The site on this bacterial thioredoxin family protein poses a problem of mixed chemistry: a strand of aliphatic residues lies beside a loop in which two tryptophans sit among charged side chains. An antibody Fv must cover the nonpolar surface while giving nearby charges and backbone groups partners to replace the water it displaces. All structures and outcomes here are computed predictions, and none comes from an experiment.

Target sequence: MKITILGPGCARCHETHDLVLEVLAENAIEADVEFVTDRGEIDRAGITATPAVIVDERLMVLGRVPRRGEVEGWLVPGKEIDRWWTRKR

Starting Fv: VH: QITLKESGPTLVKPTQTLTLTCSFSGFSLSTPGMGVGWIRQPPGKALEWLALIFSSDNKYHTTSLKTRLTISKDTSKNQVVLTMTNMDPVDTATYYCARYGPGDGDDILGLDIWGQGTTVTVSS VL: ELVLTQPPSVSAAPGQKVTISCSGSSSGIRYVFISWYQQLPGTAPKLLIYDNSNRPSGIPDRFSGSKSGTSATLGITGLQTGDEADYYCGTQDVRTESIVFGGGTELTVL

Co-folded model of the target and the binder:
């Protein structure tokens, strides 16, 4: 599982990054986590608002800090309640 | 067999509140991940999504109409209700309800089964 | 907010193939799944393609979907007069937590 957090290092972007790491650690989930802070890389990724979180090439949140329950739903097997589009696995 | 049917008034006056009921069978909103949405289509124009309610009771509304829309469900009656306030002639459209379906396994079909629609005219 | 752009109309003769494009504004559709809907004259829309390329049960394999980078494509081969309809792409706008549709494409079979 690959998780990319994108944001230029604002407080909300760090909060999002920390929340993702907390959920992974609390649930003993291994993932490849990347925090992209370079404005040029963010723009080339086509990301127009920050913070943003991408899980396995799927955009999960854009322009706000996600709620903990949302992050748990993305990352923890069996916790997804609302199934918008396909979320693996 | 899965079916959905829209019911409610076909003519409302400007400023009135529209209440539409989606009655469905062949599935339940007690099923995790299941939902029902509302979509409208003005005559000769594109589809416009309005709102969606999931079995969790989480609700989502199109941003431009959020203050005018209320969506609710009655799981035991297999019904979803849409209320839209302050109706205007530009709201004249066919209104559809549709199932938001999970598929087999991890598949999500989205708006996979639609009702026939009900035409609502807003006129003074 | 996300806007999905489709050509207003396409046409081809029976037996030929057509493609219908769907492209997103801004960040586009790069990180979201695309669905396609068929609306025959006077009827409700019907799900044709979900998850970019998957067909629901009952949809013939002459309907296909794909997504590449910033655009999605619906393909229809072996075109039939019964395929005359409006076709819509749809997806999630993640920022606004909404479902959005394209403007629709009118297919004429000549």
């Amino acid at each position: 599982m690959k998780i990319t957090i994108l944001g230029p290092g604002c407080a909300r972007c760090h909060e999002t990054h920390d929340l993702v790491l907390e959920v992974l650690a609390e649930n003993a989930i291994e993932a490849d986590v990347e925090f992209v802070t370079d404005r040029g890389e963010i723009d080339r990724a086509g990301i127009t608002a920050t913070p943003a979180v991408i899980v396995d090439e799927r955009l999960m949140v854009l322009g706000r800090v996600p709620r903990r329950g949302e992050v748990e739903g993305w990352l923890v097997p069996g916790k997804e309640i609302d199934r918008w589009w396909t979320r693996k696995r | 067999q899965i079916t959905l049917k829209e019911s409610g008034p076909t003519l409302v006056k400007p400023t009135q509140t529209l209440t539409l009921t989606c009655s469905f069978s062949g599935f339940s909103l007690s099923t995790p991940g299941m939902g029902v949405g509302w979509i409208r289509q003005p005559p000769g124009k594109a589809l416009e999504w309005l709102a969606l309610i999931f079995s969790s009771d989480n609700k989502y509304h199109t941003t431009s109409l959020k203050t005018r829309l209320t969506i609710s469900k009655d799981t035991s009656k297999n019904q979803v209700v849409l209320t839209m306030t302050n109706m205007d002639p530009v709201d004249t459209a066919t209104y559809y309800c549709a199932r938001y379906g999970p598929g087999d396994g991890d598949d999500i079909l989205g708006l996979d089964i639609w009702g026939q629609g009900t035409t609502v005219t807003v006129s003074s | 907010e996300l806007v999905l752009t489709q050509p207003p109309s396409v046409s081809a003769a029976p037996g030929q193939k057509v493609t219908i494009s769907c492209s997103g504004s801004s960040s586009g559709i790069r990180y979201v799944f695309i669905s396609w809907y068929q609306q025959l004259p006077g009827t409700a829309p019907k799900l044709l393609i979900y998850d970019n390329s998957n067909r629901p049960s009952g949809i013939p394999d002459r309907f296909s979907g794909s997504k590449s980078g910033t655009s999605a494509t619906l393909g229809i081969t072996g075109l039939q007069t019964g395929d005359e309809a409006d076709y819509y792409c749809g997806t999630q706008d993640v920022r606004t937590e909404s479902i959005v549709f394209g403007g629709g494409t009118e297919l004429t079979v000549l």

Numbering is sequential along each chain, rather than by an antibody scheme. Initially, the heavy chain meets target Asp82 to Trp85, while the light chain shares the tryptophans and covers the target strand around Leu59. Each mutant is compared with the template, the best design so far.

## Mutant 1

Heavy-chain Leu109Ala with light-chain Gln92Arg/Ser98Ala scores above the starting Fv and becomes the template. In CDR-H3, Leu109 has no stable contact, whereas Ala109 rests against target Trp85 and Thr86 and hydrogen-bonds to the latter through its backbone. A smaller side chain may let the loop approach. In CDR-L3, Arg92 retains contact with both target tryptophans and position 98 remains peripheral. The individual contributions are unresolved.

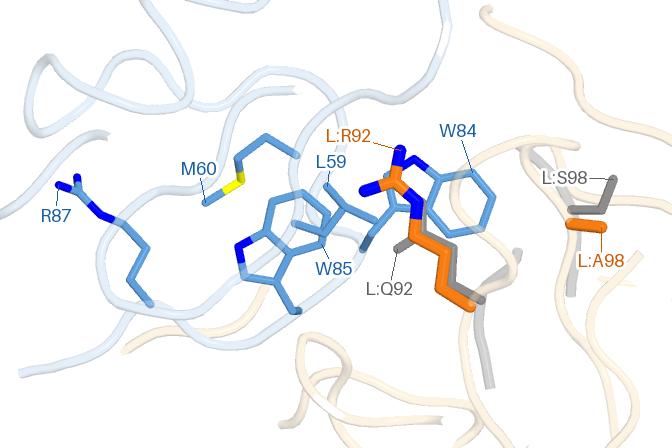
Light-chain Gln92Arg/Ser98Ala near target Trp84 and Trp85, with old side chains gray, new ones orange and target residues blue. Throughout, dashed lines are the polar contacts of just the one model drawn; the description keeps to bonds found in a majority of the models.

## Mutant 2

Heavy-chain Ser56Met/Ala109Val with light-chain Tyr50Thr is predicted to weaken binding greatly. Heavy-chain Met56 trades a hydrogen bond to target Asp82 for contact with Ile81, plausibly leaving the carboxylate less well satisfied. Target Thr86 loses both its interactions with heavy-chain position 109 and a faint contact with light-chain position 50.

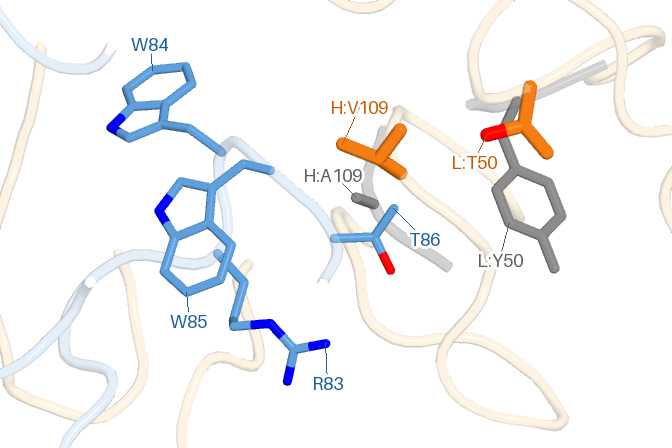
Heavy-chain Ala109Val and light-chain Tyr50Thr beside target Trp85 and Thr86.

## Mutant 3

Combining heavy-chain Leu52Ile with light-chain Arg30Lys/Arg92Asn is computed to be unfavorable. Heavy-chain Ile52 still meets target Trp84, and light-chain position 30 stays marginal. However, both light-chain Asn92 and heavy-chain Ala109 now miss target Trp85, and heavy-chain Tyr100 loses its hydrogen bond to the Trp84 backbone, suggesting a looser fit around the tryptophans.

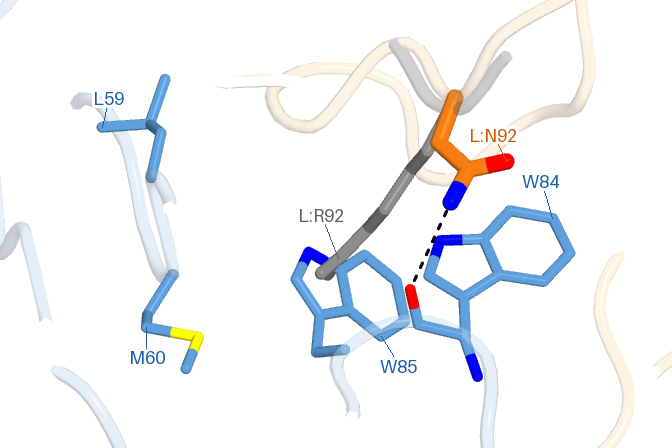
Light-chain Arg92Asn with target Trp84 and Trp85.

## Mutant 4

Light-chain Phe33Asp/Pro56Leu is predicted to strengthen binding, and both mutations are carried forward. In CDR-L1, Phe33 lies against target Arg58 and Trp85; Asp33 instead forms a salt bridge with Arg58 and a hydrogen bond to the target Thr86 backbone. A carboxylate plausibly suits this cationic patch better than a ring, although its effect is not separated from that of light-chain position 56, which has no stable contact before or after.

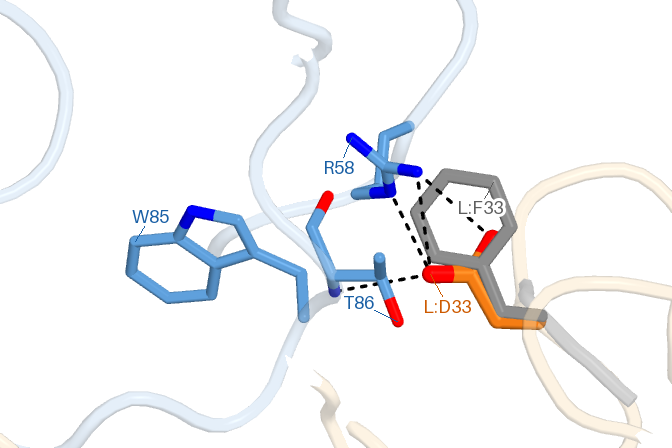
Light-chain Phe33Asp among target Arg58, Trp85 and Thr86.

## Mutant 5

Heavy-chain Tyr60Gly with light-chain Asp33Tyr scores far below the template. Glycine removes a CDR-H2 side chain that both hydrogen-bonds to target Asp82 and covers Trp84. Light-chain Tyr33 lies against target Arg58 and Trp85 but lacks the aspartate's polar bonds. Either loss could explain the decline.

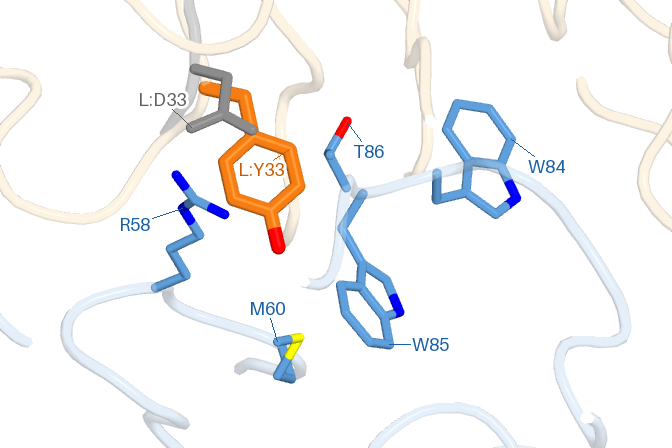
Light-chain Asp33Tyr near target Arg58, Trp85 and Thr86.

## Mutant 6

With heavy-chain Asp107Glu and light-chain Tyr50Lys/Arg92Ser, binding is predicted to weaken. The pose shifts, with heavy-chain position 107 still marginal and light-chain Ser92 touching both target tryptophans. Light-chain Lys50 loses the tyrosine's contact with target Thr86, and neighboring light-chain Asp51 loses its salt bridge to target Arg58. Added positive charge may be poorly suited to this basic region.

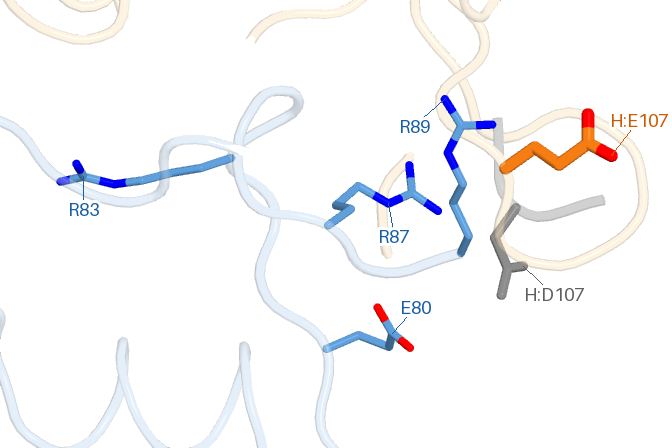
Heavy-chain Asp107Glu with target Arg83, Arg87 and Arg89.

## Mutant 7

Heavy-chain Phe54Tyr with light-chain Val94Leu is computed to be highly unfavorable. In the template, heavy-chain Phe54 lies across target Asp82 to Trp84, and light-chain Val94 meets target Leu59 and Val61. Slightly larger residues might crowd these sites, but the mutant cannot be placed reliably, so no new contacts can test that idea.

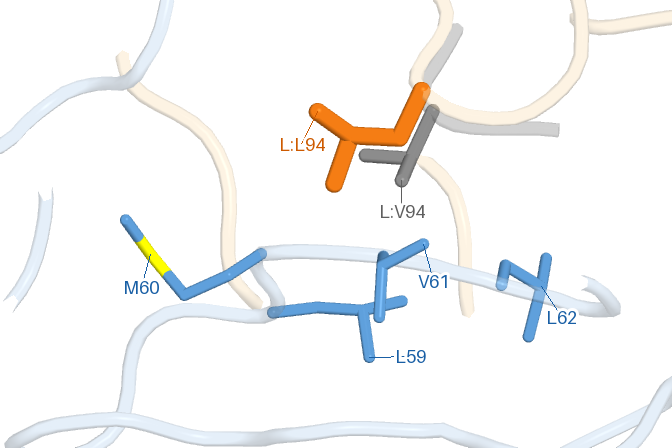
Light-chain Val94Leu and the target strand from Leu59 to Leu62.

## Mutant 8

The combination of heavy-chain Met34Val and light-chain Asp33Phe/Arg92Glu scores far below the template. In a shifted pose, light-chain Glu92 pairs with target Arg58, but light-chain positions 33 and 51 lose their salt bridges to it, as does light-chain Glu97 to target Arg64. The new pairing apparently cannot replace the old network. Heavy-chain position 34 has no stable contact in either form.

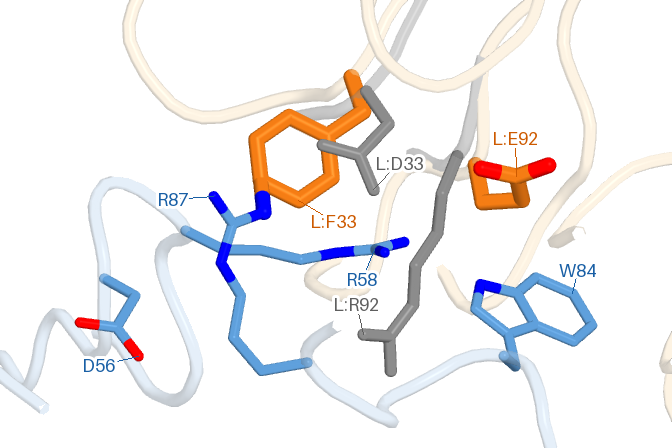
Light-chain Asp33Phe/Arg92Glu near target Arg58, Trp84 and Arg87, with the old binder superimposed on the new pose.

## Mutant 9

Heavy-chain Gly33Phe/Phe54His with light-chain Ala98Met is predicted to weaken binding sharply. Heavy-chain Phe33 reaches target Ile81 and Lys88 but forfeits glycine's backbone hydrogen bond with Arg83. Heavy-chain His54 keeps only target Trp84, losing Asp82 and Arg83, while light-chain Met98 merely grazes the tryptophans. Close engagement of this loop may matter more than added peripheral contact.

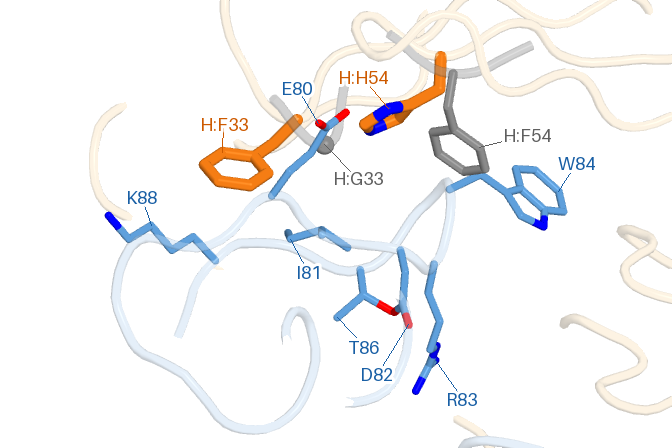
Heavy-chain Gly33Phe/Phe54His beside target Ile81 to Trp84 and Lys88.

## Mutant 10

Heavy-chain Ile108Pro/Ala109Thr with light-chain Glu97Lys is computed to be strongly unfavorable. Although light-chain Lys97 touches target Trp85, it replaces a salt bridge to target Arg64 with a presumably repulsive pairing. In CDR-H3, Thr109 loses alanine's packing against target Trp85 and Thr86, and Pro108 gives up a faint contact with Thr86.

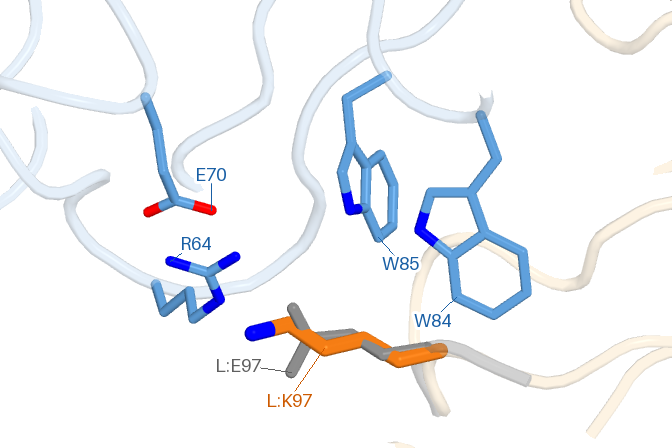
Light-chain Glu97Lys with target Arg64, Glu70 and Trp85.

## Mutant 11

Light-chain Arg30Gln/Tyr31Ser scores far below the template. Both original residues hydrogen-bond to the target Ala45 backbone, and the tyrosine also spans target Ile47, Ile54 and Glu57 to Leu59, pairing backbone to backbone with Leu59. The serine retains only packing against Leu59, and the glutamine just brushes target Gly46. Much of a nonpolar patch is probably left uncovered.

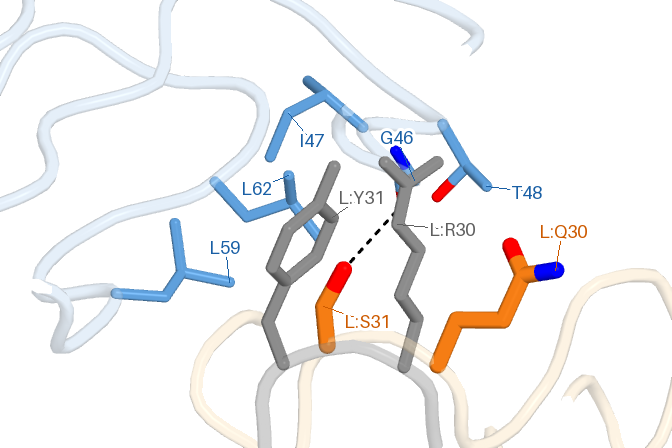
Light-chain Arg30Gln/Tyr31Ser near target Gly46, Ile47 and Leu59, with the old binder superimposed on the new pose.

## Mutant 12

Reverting heavy-chain position 109 through Ala109Leu, alongside light-chain Arg92Glu/Arg95Val, is predicted to weaken binding. The pose shifts: light-chain Glu92 gains a salt bridge to target Arg87, and light-chain Val95 adds contact with target Leu59. Possibly outweighing these gains, the leucine loses target Trp85 and Thr86, and light-chain Asp51 leaves target Arg58 for Arg87.

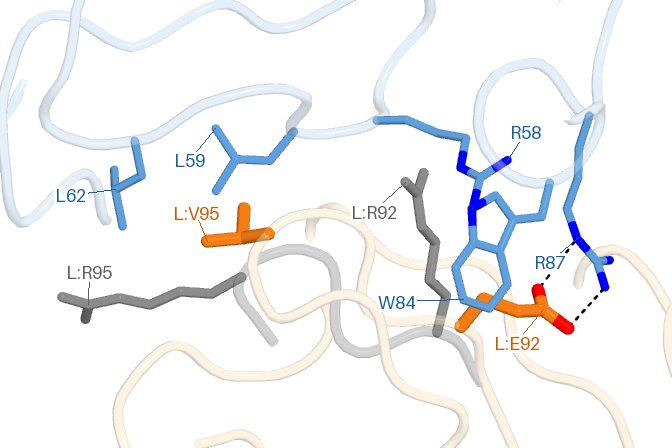
Light-chain Arg92Glu/Arg95Val near target Leu59, Leu62 and Arg87, with the old binder superimposed on the new pose.

## Mutant 13

Heavy-chain Pro102Gly with light-chain Gly28Val/Arg95Gln is computed to be favorable and becomes the template. Light-chain Val28 brings a hydrophobic side chain to target Leu59 where glycine has no stable contact, and light-chain Gln95 preserves packing against target Leu62. Heavy-chain Gly102 largely releases target Arg83, but the adjacent heavy-chain Gly101 backbone now hydrogen-bonds to it, perhaps through greater loop flexibility. Any of these changes may contribute.

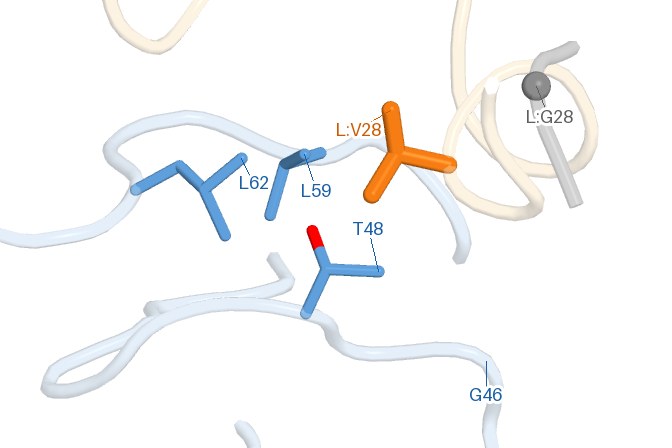
Light-chain Gly28Val beside target Leu59 and Leu62.

## Mutant 14

Light-chain Ser26Pro/Asp51Glu scores level with the template, which is retained. In CDR-L2, Glu51 keeps aspartate's contacts with target Arg58 and Thr86 and adds a salt bridge to Lys88. Meanwhile, light-chain Asp33 loses its bridge to Arg58, and the proline drops a faint contact with target Thr48. Gains and losses may cancel.

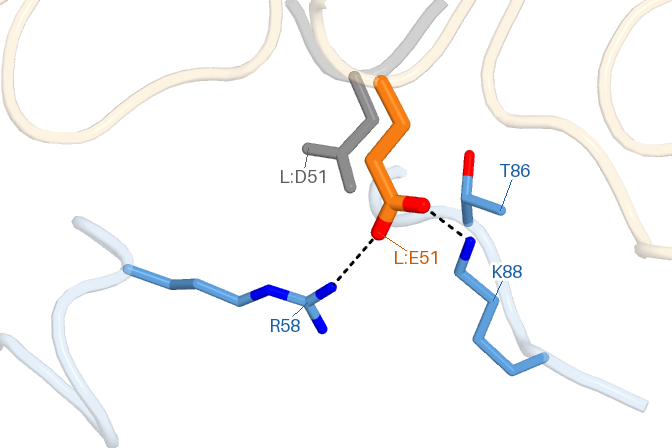
Light-chain Asp51Glu with target Arg58, Thr86 and Lys88.

## Mutant 15

Heavy-chain Asp106Glu/Leu111Phe with light-chain Ile99Thr scores below the template. Heavy-chain position 106 exchanges contacts with target Lys88 and Arg89 for a backbone hydrogen bond to Arg83, while heavy-chain position 111 stays disengaged. The smaller, more polar light-chain Thr99 scarcely reaches target Trp84, and heavy-chain Tyr60 loses its bond to target Asp82. New bonds to Arg83 apparently do not compensate.

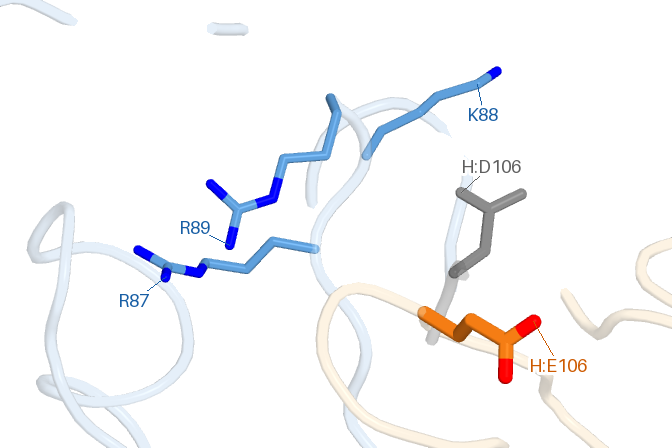
Heavy-chain Asp106Glu near target Arg87, Lys88 and Arg89.

## Mutant 16

With heavy-chain Tyr100Arg and light-chain Val28Ile/Arg92Glu, binding is predicted to weaken greatly. Heavy-chain Arg100 adds hydrogen bonds to the target backbone, light-chain Ile28 extends to target Leu62, and light-chain Glu92 leaves target Trp84 for Arg83 and Thr86. These contacts do not readily explain so large a decline, though the loss of bonds from the heavy-chain Pro32, Gly33 and Gly101 backbones to target Arg83 may contribute.

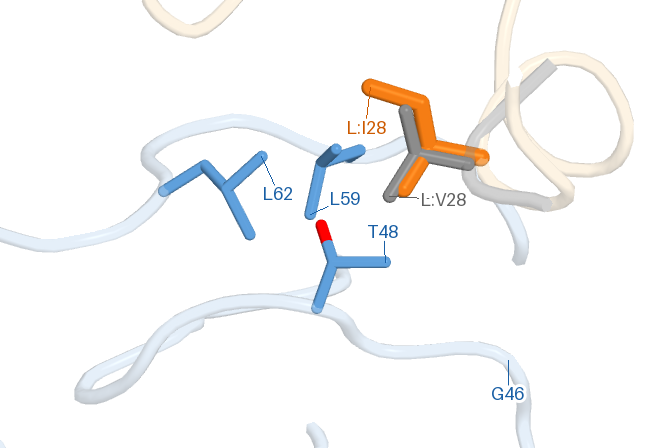
Light-chain Val28Ile beside target Leu59 and Leu62.

## Mutant 17

Heavy-chain Gly33Gln/Leu52Gln with light-chain Arg92Phe is computed to be unfavorable. Heavy-chain Gln33 bonds through its side chain to the target backbone at Glu80, Ile81 and Arg83, but the heavy chain's own backbone bonds to Arg83 at positions 32, 33 and 101 disappear. Light-chain Phe92 adds contact with target Trp85, while heavy-chain Gln52 still meets target Trp84, where an amide may fit less well than leucine.

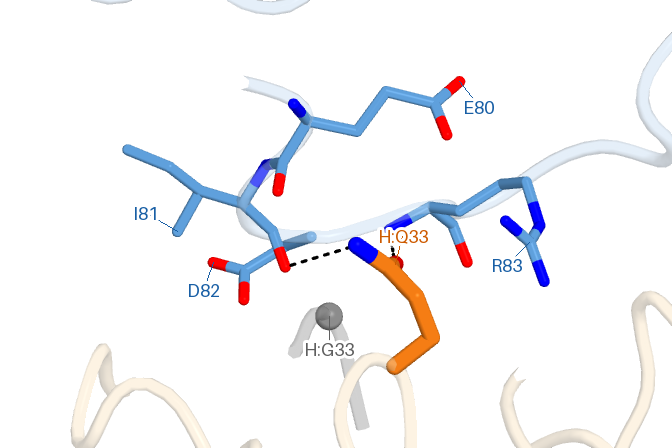
Heavy-chain Gly33Gln along target Glu80 to Arg83.

## The resulting interface

The best design is mutant 13, which scores far above the starting Fv. It carries heavy-chain Pro102Gly/Leu109Ala and light-chain Gly28Val/Phe33Asp/Pro56Leu/Gln92Arg/Arg95Gln/Ser98Ala, and its interface is predicted with confidence.

Final Fv: VH: QITLKESGPTLVKPTQTLTLTCSFSGFSLSTPGMGVGWIRQPPGKALEWLALIFSSDNKYHTTSLKTRLTISKDTSKNQVVLTMTNMDPVDTATYYCARYGGGDGDDIAGLDIWGQGTTVTVSS VL: ELVLTQPPSVSAAPGQKVTISCSGSSSVIRYVDISWYQQLPGTAPKLLIYDNSNRLSGIPDRFSGSKSGTSATLGITGLQTGDEADYYCGTRDVQTEAIVFGGGTELTVL

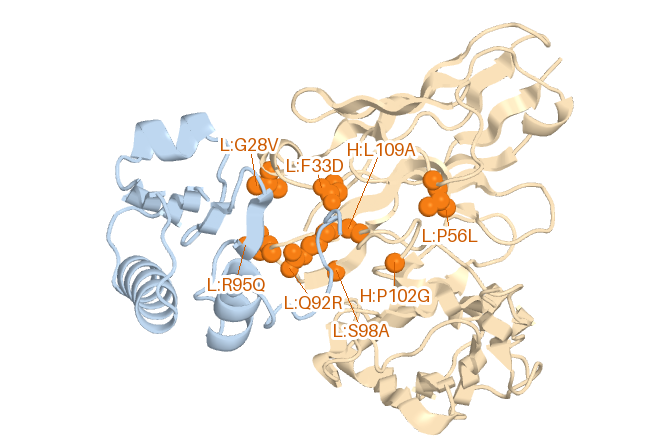
The final complex, with the target pale blue, the binder pale orange and side chains that differ from the start as orange spheres.

Because mutations are always tested in groups, preferences at single positions remain inferences. The predictions favor enclosing target Trp84 with aromatic and aliphatic side chains: heavy-chain Leu52, Phe54, Tyr60 and Tyr100, and light-chain Ile99. Light-chain Arg92 joins them, and every mutant replacing it scores below its template. Target Asp82 takes hydrogen bonds from heavy-chain Ser56, Asn58 and Tyr60, while small residues at heavy-chain positions 33 and 109 appear to let the backbone reach target Arg83 and Thr86.

Along the strand, the predictions favor light-chain Tyr31, Val28 and Val94 over target Leu59 and its neighbors, with carboxylates at light-chain positions 33 and 51 facing target Arg58, and at 97 facing target Arg64. They disfavor rings at light-chain position 33, positive charge at light-chain position 97, bulk at the two small heavy-chain positions, truncation of the interface tyrosines, and new contacts made at the expense of the existing hydrogen bonds and salt bridges.